# Designing a minibinder for a DnaB-like helicase domain

The target is the DnaB-like helicase N-terminal domain-containing protein of Acinetobacter baumannii: MNYLHSVPTEQGVLVSLLSLADGVDQYIQRLSRDYFSGKHQIIFDAIKAIHDRGEQIDFILVWDEIKKNPLNLHHIDEQYMLTLNAEAPTLISTLEQHIEKLHRLMVRRK

The starting design is a 92-residue minibinder: MSEEEEEEEEEKEKIVASSRVFAEKIERIAEERPPGLSPETLFRAIRKIVENHPLMKQLDSIRNPGVRAVAERAVAALLDLLERIRERLERE

Predicted complex (target, then binder):
Amino acid sequence: MNYLHSVPTEQGVLVSLLSLADGVDQYIQRLSRDYFSGKHQIIFDAIKAIHDRGEQIDFILVWDEIKKNPLNLHHIDEQYMLTLNAEAPTLISTLEQHIEKLHRLMVRRK
Amino acid sequence: MSEEEEEEEEEKEKIVASSRVFAEKIERIAEERPPGLSPETLFRAIRKIVENHPLMKQLDSIRNPGVRAVAERAVAALLDLLERIRERLERE
């Protein structure tokens, strides 16, 4: 079952969403929490909530959004968020390829 | 004051307030130093967070000269903060 998720791909997509200024809407519209697993669903839900309110996405707002529900802190901590942001790649030219991979994995999991 | 002048002043105030809150939270992260992160990894994370702030990416798109001047000052303050954080973390 874990073979139907790609942690590195999920990480790259999430960090790319944090790094986009314009055009992020088109990617958020193509994604749902079902593309992600575990703690990455928590991160995506926070990104989606901020975006749906019309606010601009940045790391600080995302982490604050996650912390609003203390139950999230059983699954994700600040060290993970900072390490993810520091180390995951943000290559925009491959973002569409990564999203398509997550889509194919999601379809196979149904 | 005209409606346009009120809107301009509101935008300036929003930039100042939001950038100040952002800077305060960045400073808190640098001071508290989450466990398990080396100074190098912590600084890399902080630098990326600052560089990805919407104001950094959108500065050149601001056409109103008064709003742009406020935004430029906010960006300069954030970059100065980043340099001070770098220096502090390197001394340790």
């Amino acid at each position: 079952m874990n073979y139907l998720h790609s942690v590195p791909t999920e990480q790259g997509v999430l960090v790319s969403l944090l790094s986009l200024a314009d055009g992020v809407d088109q990617y958020i519209q193509r994604l749902s929490r079902d593309y992600f697993s575990g703690k990455h669903q928590i991160i995506f839900d926070a990104i989606k909530a901020i975006h749906d309110r019309g606010e601009q996405i940045d790391f600080i707002l995302v982490w604050d959004e996650i912390k609003k529900n203390p139950l999230n802190l059983h699954h994700i901590d600040e060290q993970y968020m900072l390490t993810l942001n520091a180390e995951a790649p943000t290559l925009i030219s491959t973002l569409e390829q990564h999203i398509e991979k997550l889509h194919r994995l999601m379809v196979r999991r149904k | 004051m005209s409606e346009e002048e009120e809107e301009e002043e509101e935008e300036k105030e929003k930039i100042v307030a939001s950038s100040r809150v952002f800077a305060e939270k960045i400073e808190r992260i640098a001071e508290e130093r989450p466990p398990g992160l080396s100074p190098e990894t912590l600084f890399r994370a902080i630098r990326k967070i600052v560089e990805n702030h919407p104001l950094m990416k959108q500065l050149d798109s601001i056409r109103n000269p008064g709003v742009r001047a406020v935004a430029e000052r906010a960006v300069a303050a954030l970059l100065d903060l980043l340099e001070r954080i770098r220096e502090r973390l390197e001394r340790e």

The target site includes hydrophobic F59, I60, L82 and A86, acidic D58 and D64, and polar S19, Q56, Q79, T83 and N85. The binder meets it with three helices and their connecting loops. All structures and binding changes here come from computation, and none has been checked by experiment. Each mutant is compared with the parent, the best design up to that point.

## L37N

L37N is a poorer predicted binder. In a binder loop, L37 rests against target Q79 and L82. Asparagine gives up that packing and hydrogen-bonds to target T83, which apparently does not repay the lost nonpolar contact.

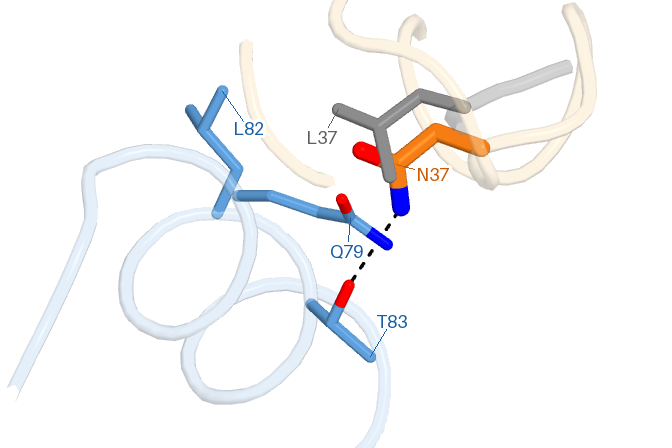
L37N beside target Q79, L82 and T83, with the old side chain gray, the new one orange and target residues blue. The close-ups each come from a single predicted structure, whose polar contacts are dashed; the discussion ignores those that don't recur across predictions.

## N52Y

With N52Y, predicted binding is essentially unchanged. N52, on the binder's second helix, both touches and hydrogen-bonds to target S19. Tyrosine keeps only the packing, while the backbone of binder A45 gains a hydrogen bond to target N85. The bond to S19 seems dispensable, and the parent stays.

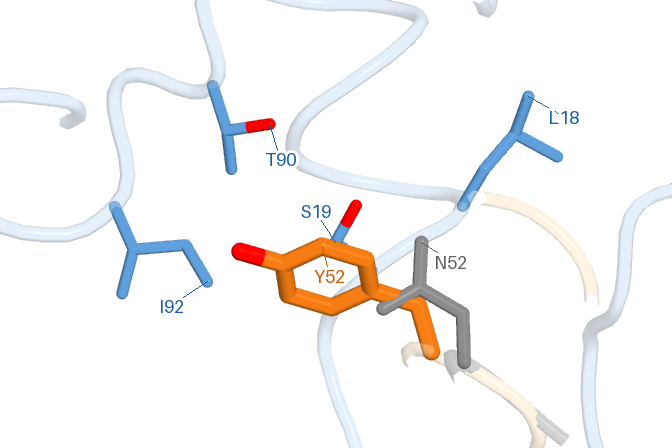
N52Y with target L18, S19, T90 and I92.

## Q58S

Q58S leaves predicted binding about where it was. Binder Q58, on the third helix, hydrogen-bonds to target Q56, whereas the shorter serine makes no lasting contact. New hydrogen bonds elsewhere, including one from binder K57 to the backbone of target L20, may compensate. The replacement is not kept.

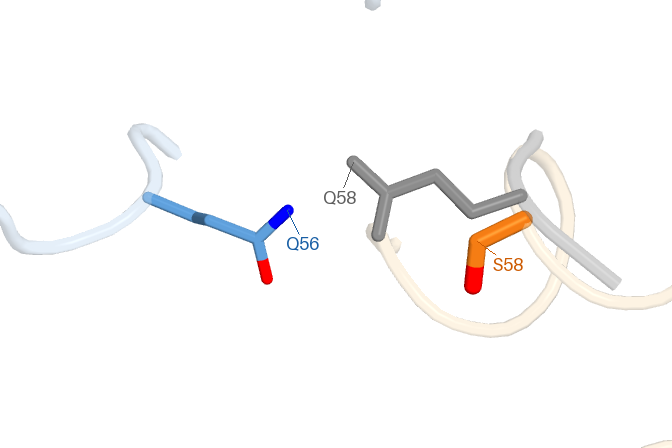
Q58S with target Q56.

## L37M

L37M is a better predicted binder and becomes the parent. Methionine preserves leucine's contacts with target Q79 and L82 and extends to T83, while binder P34 now meets target Q79. A longer, flexible nonpolar chain probably covers this patch more fully.

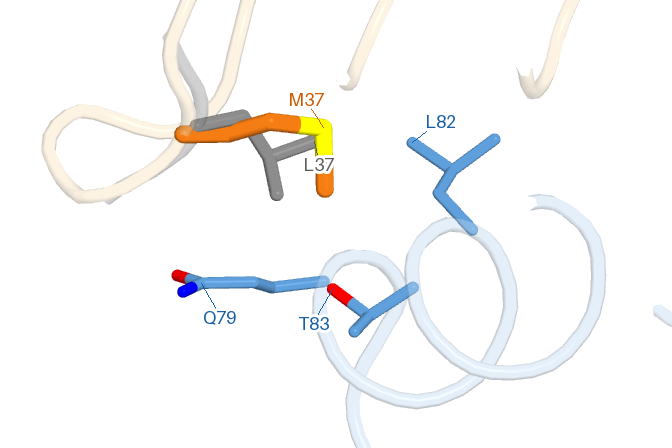
L37M with target Q79, L82 and T83.

## H53K

Predicted binding is improved by H53K, which is carried forward. In the loop after the binder's second helix, histidine only grazes target D58. Lysine, longer and more reliably positive, forms a salt bridge with it. That pairing is the likely benefit, although other contacts shift too: binder F22 reaches target D58, and binder R28 loses a salt bridge to target E78.

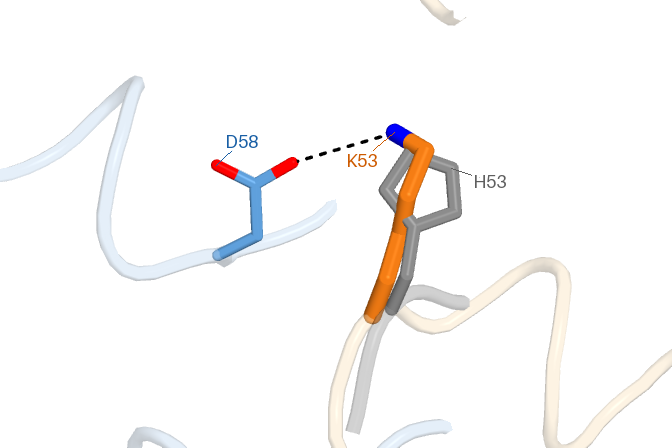
H53K with target D58.

## K48Y/I49Q

K48Y/I49Q makes predicted binding far weaker. On the parent's second helix, K48 hydrogen-bonds to the backbone of target N85 and A88, and I49 lies against target F59. The mutant cannot be placed reliably on the target. A bulky ring at 48 or a polar group beside F59 could be responsible, but the pair does not separate them.

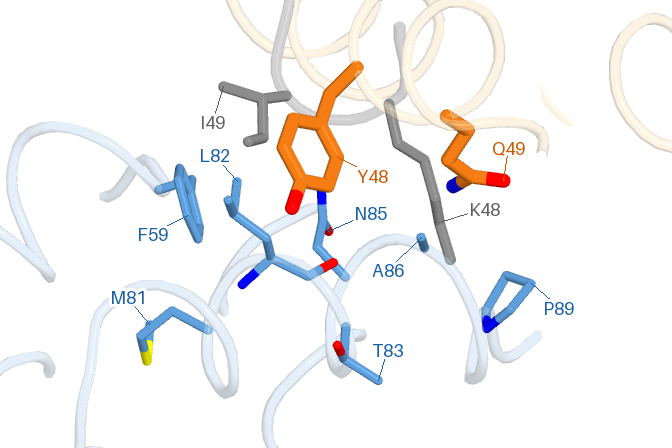
K48Y/I49Q with target F59, M81, L82, T83, N85, A86 and P89.

## A45T

Predicted binding is effectively unchanged with A45T, so alanine stays. On the binder's second helix, A45 sits against target L82 and A86. Threonine retains this packing and adds hydrogen bonds to their backbones and to target N85. The contacts do not explain the lack of gain, though polar groups generally pay a price for leaving water.

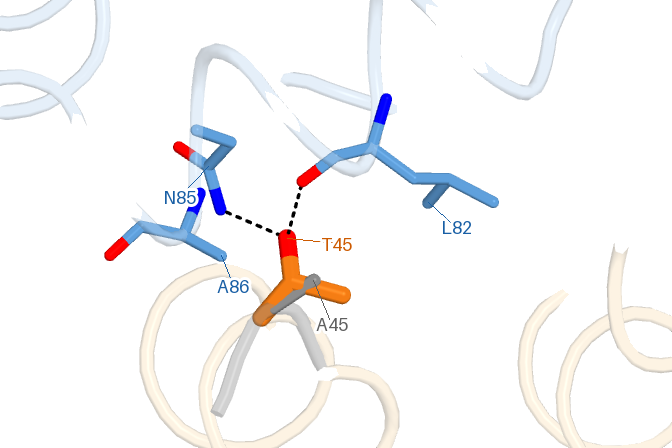
A45T with target L82, N85 and A86.

## M37E

M37E is a much poorer predicted binder. Methionine covers target Q79, L82 and T83, but glutamate yields no dependable pose. Burying a charge against L82 is probably costly, consistent with the milder loss from neutral, polar asparagine.

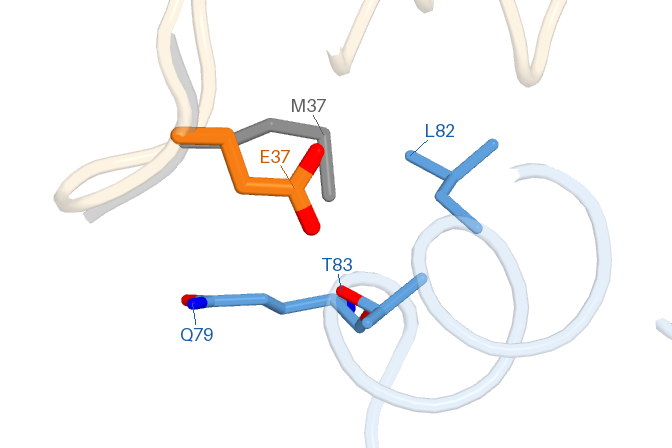
M37E laid onto the parent's pose, with target Q79, L82 and T83.

## F22L/A45M

With F22L/A45M, predicted binding is sharply reduced. F22, on the binder's first helix, contacts target D58 and I60, while A45 fits against target L82 and A86. The mutant's placement is uncertain. Leucine may cover too little, or methionine may crowd a space that accepts alanine and threonine.

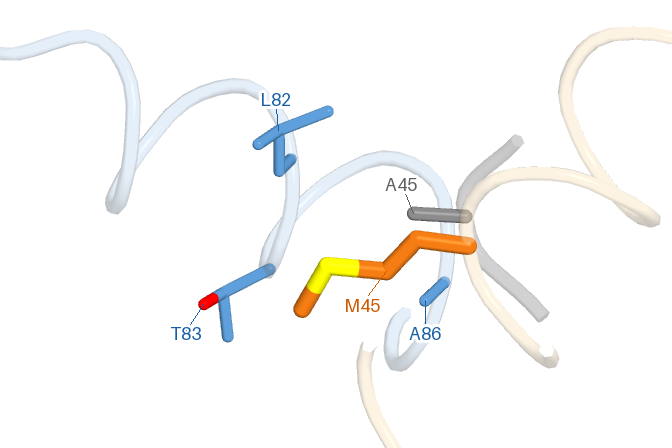
The A45M replacement with target L82, T83 and A86.

## K48L/I49M

Predicted binding is far weaker for K48L/I49M. Leucine touches target N85 and A86 but cannot make lysine's hydrogen bonds to the target backbone. Methionine keeps the contact with target F59 and adds L82, while binder I26 and P54 lose contact with target I60 and I57, respectively. Lost hydrogen bonding or a disturbed fit could outweigh the added packing, and either replacement could be the cause.

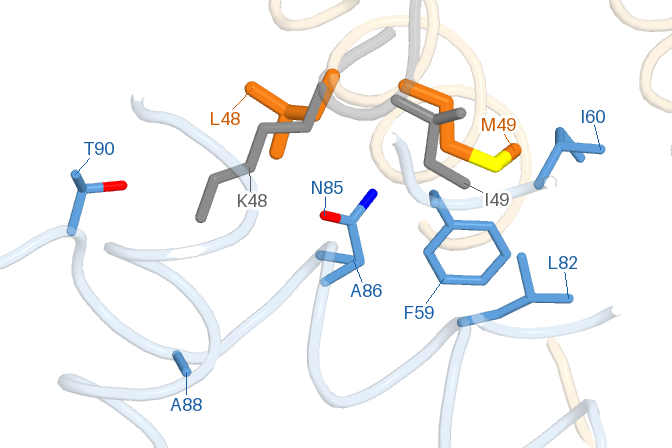
K48L/I49M with target F59, I60, L82, N85, A86, A88 and T90.

## K48N/V50I

K48N/V50I has stronger predicted binding and is the new parent. Asparagine keeps the hydrogen bond to the backbone of target N85, though not A88. Binder position 50, also on the second helix, has no persistent target contact as either valine or isoleucine. Binder R44 gains a hydrogen bond to the backbone of target A86, and binder R28 regains its salt bridge to target E78. A compact donor at 48 or better internal packing at 50 may help, but neither is tested alone.

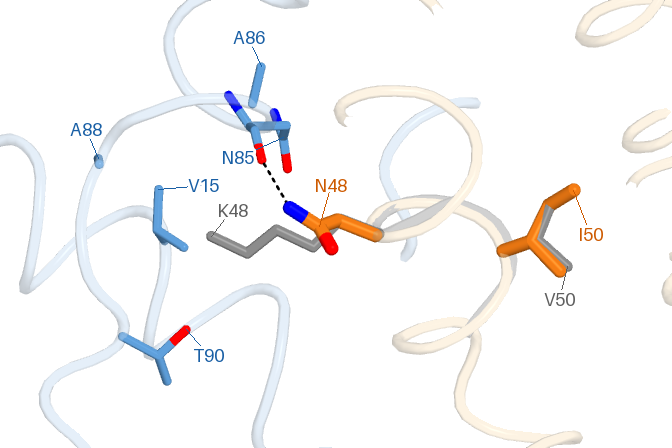
K48N/V50I with target V15, N85, A86, A88 and T90.

## F22G

F22G reduces predicted binding. Glycine has no side chain to lay against target D58 and I60, and binder K25 and I26 also lose packing against target D64 and I60, respectively. The ring probably helps seat the first helix, which glycine may also destabilize.

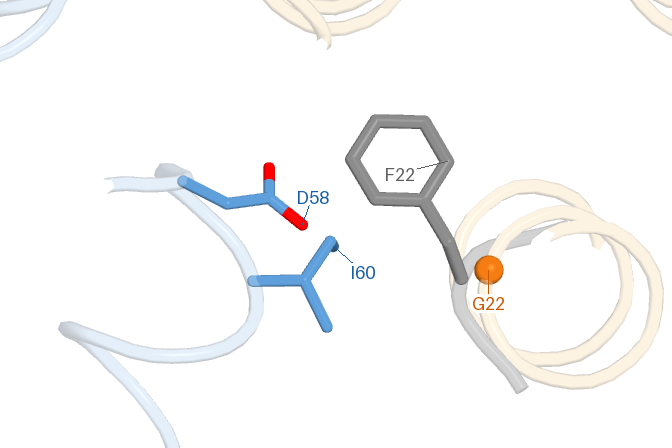
F22G with target D58 and I60.

## P34G/K57M

P34G/K57M is a far poorer predicted binder. In the parent, loop residue P34 contacts target Q79 and L82, and K57, on the third helix, hydrogen-bonds to the backbone of target S19. No trustworthy pose emerges for the mutant. Glycine may loosen the loop, and methionine lacks a side-chain donor, but their shares of the loss are unknown.

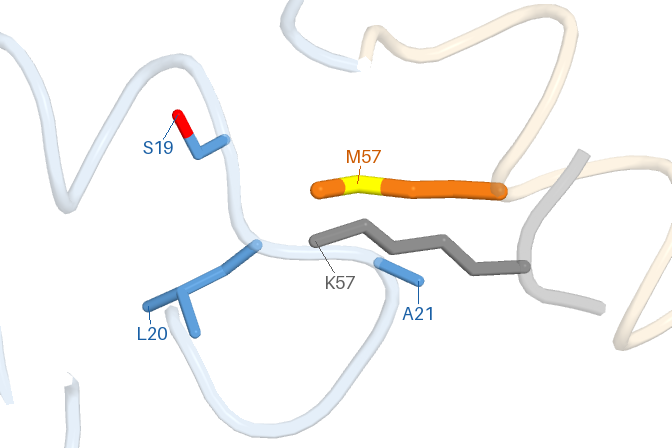
The K57M replacement with target S19, L20 and A21.

## K57T

Predicted binding is weaker with K57T. The hydrogen bond to the backbone of target S19 disappears, and threonine merely brushes target A21. Binder P54 also loses contact with target A21. Threonine has a donor but is probably too short to stand in for lysine.

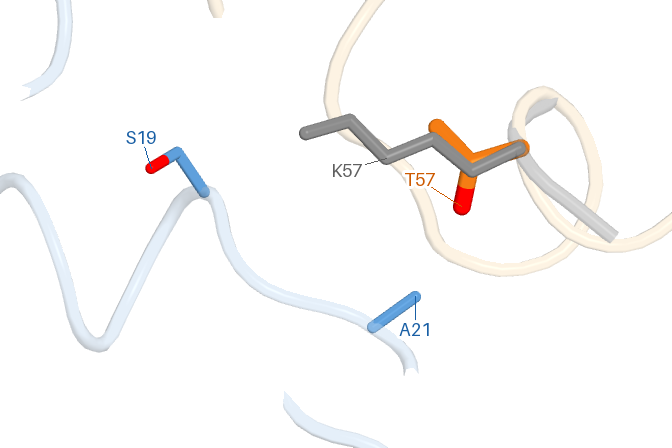
K57T with target S19 and A21.

## R44F/I49E

R44F/I49E greatly reduces predicted binding. On the parent's second helix, R44 lies against target A86 and hydrogen-bonds to its backbone, while I49 contacts target F59 and N85. The mutant's position on the target is unresolved. Phenylalanine cannot supply that bond, and glutamate would bring charge to an aromatic surface, so either could hurt.

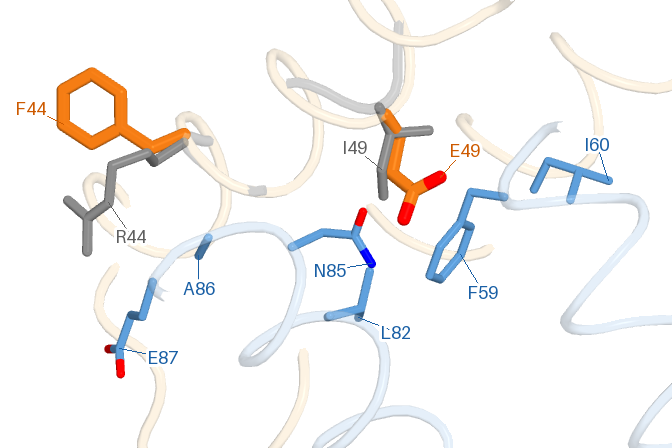
R44F/I49E laid onto the parent's pose, with target F59, I60, L82, N85, A86 and E87.

## K53E/P54K

For K53E/P54K, predicted binding is much weaker. Glutamate replaces the salt bridge to target D58 with a close approach of negative charges. At the start of the binder's third helix, K54 keeps proline's contact with target Q56 and gains a backbone hydrogen bond to target D58, but loses target A21 and I57. Repulsion fits the earlier H53K result, although losing proline may also contribute.

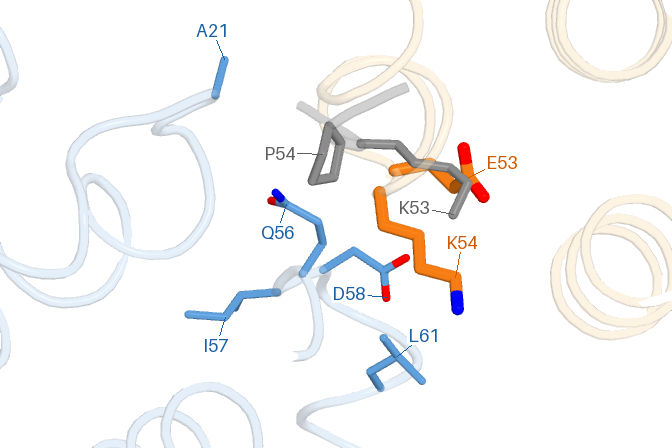
K53E/P54K with target A21, Q56, I57, D58 and L61.

## The final design

The best design carries L37M/K48N/V50I/H53K. It is a far better predicted binder than the starting design, and its interface is modelled with confidence.

Its sequence is: MSEEEEEEEEEKEKIVASSRVFAEKIERIAEERPPGMSPETLFRAIRNIIENKPLMKQLDSIRNPGVRAVAERAVAALLDLLERIRERLERE

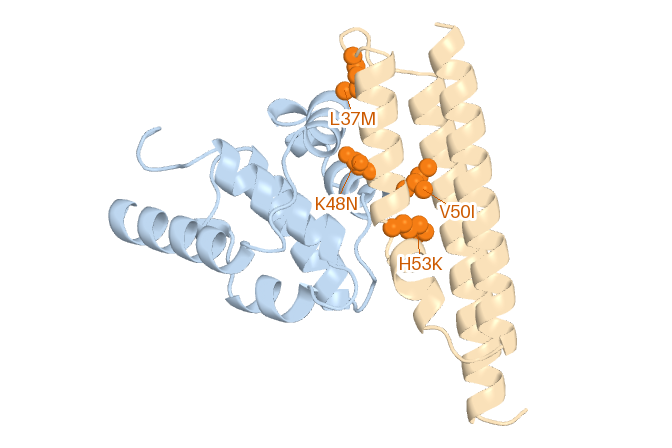
The final complex, with the target pale blue, the binder pale orange and side chains that differ from the start as orange spheres.

## What this target wants from a binder

The predictions favor nonpolar cover over target L82 and I60. Methionine is the best residue tried at binder position 37, and F22 is worth keeping against I60. Binder I26, I29, P34, A45, I49 and P54 complete the packing, with small alanine or threonine both suiting position 45. Every mutant that changes I49 is a much poorer predicted binder, though each carries a second replacement.

Among polar contacts, the predictions favor lysine at binder position 53 opposite target D58, and a long donor at 57 for the backbone of target S19. They also favor N48, bonded to the backbone of target N85, together with I50. Binder positions 52 and 58 tolerate the replacements tried.

They argue against polar or charged side chains at binder position 37, glycine at 22, a short side chain at 57 and, less certainly, negative charge near target D58 or F59. Extra hydrogen bonds alone do not ensure stronger predicted binding.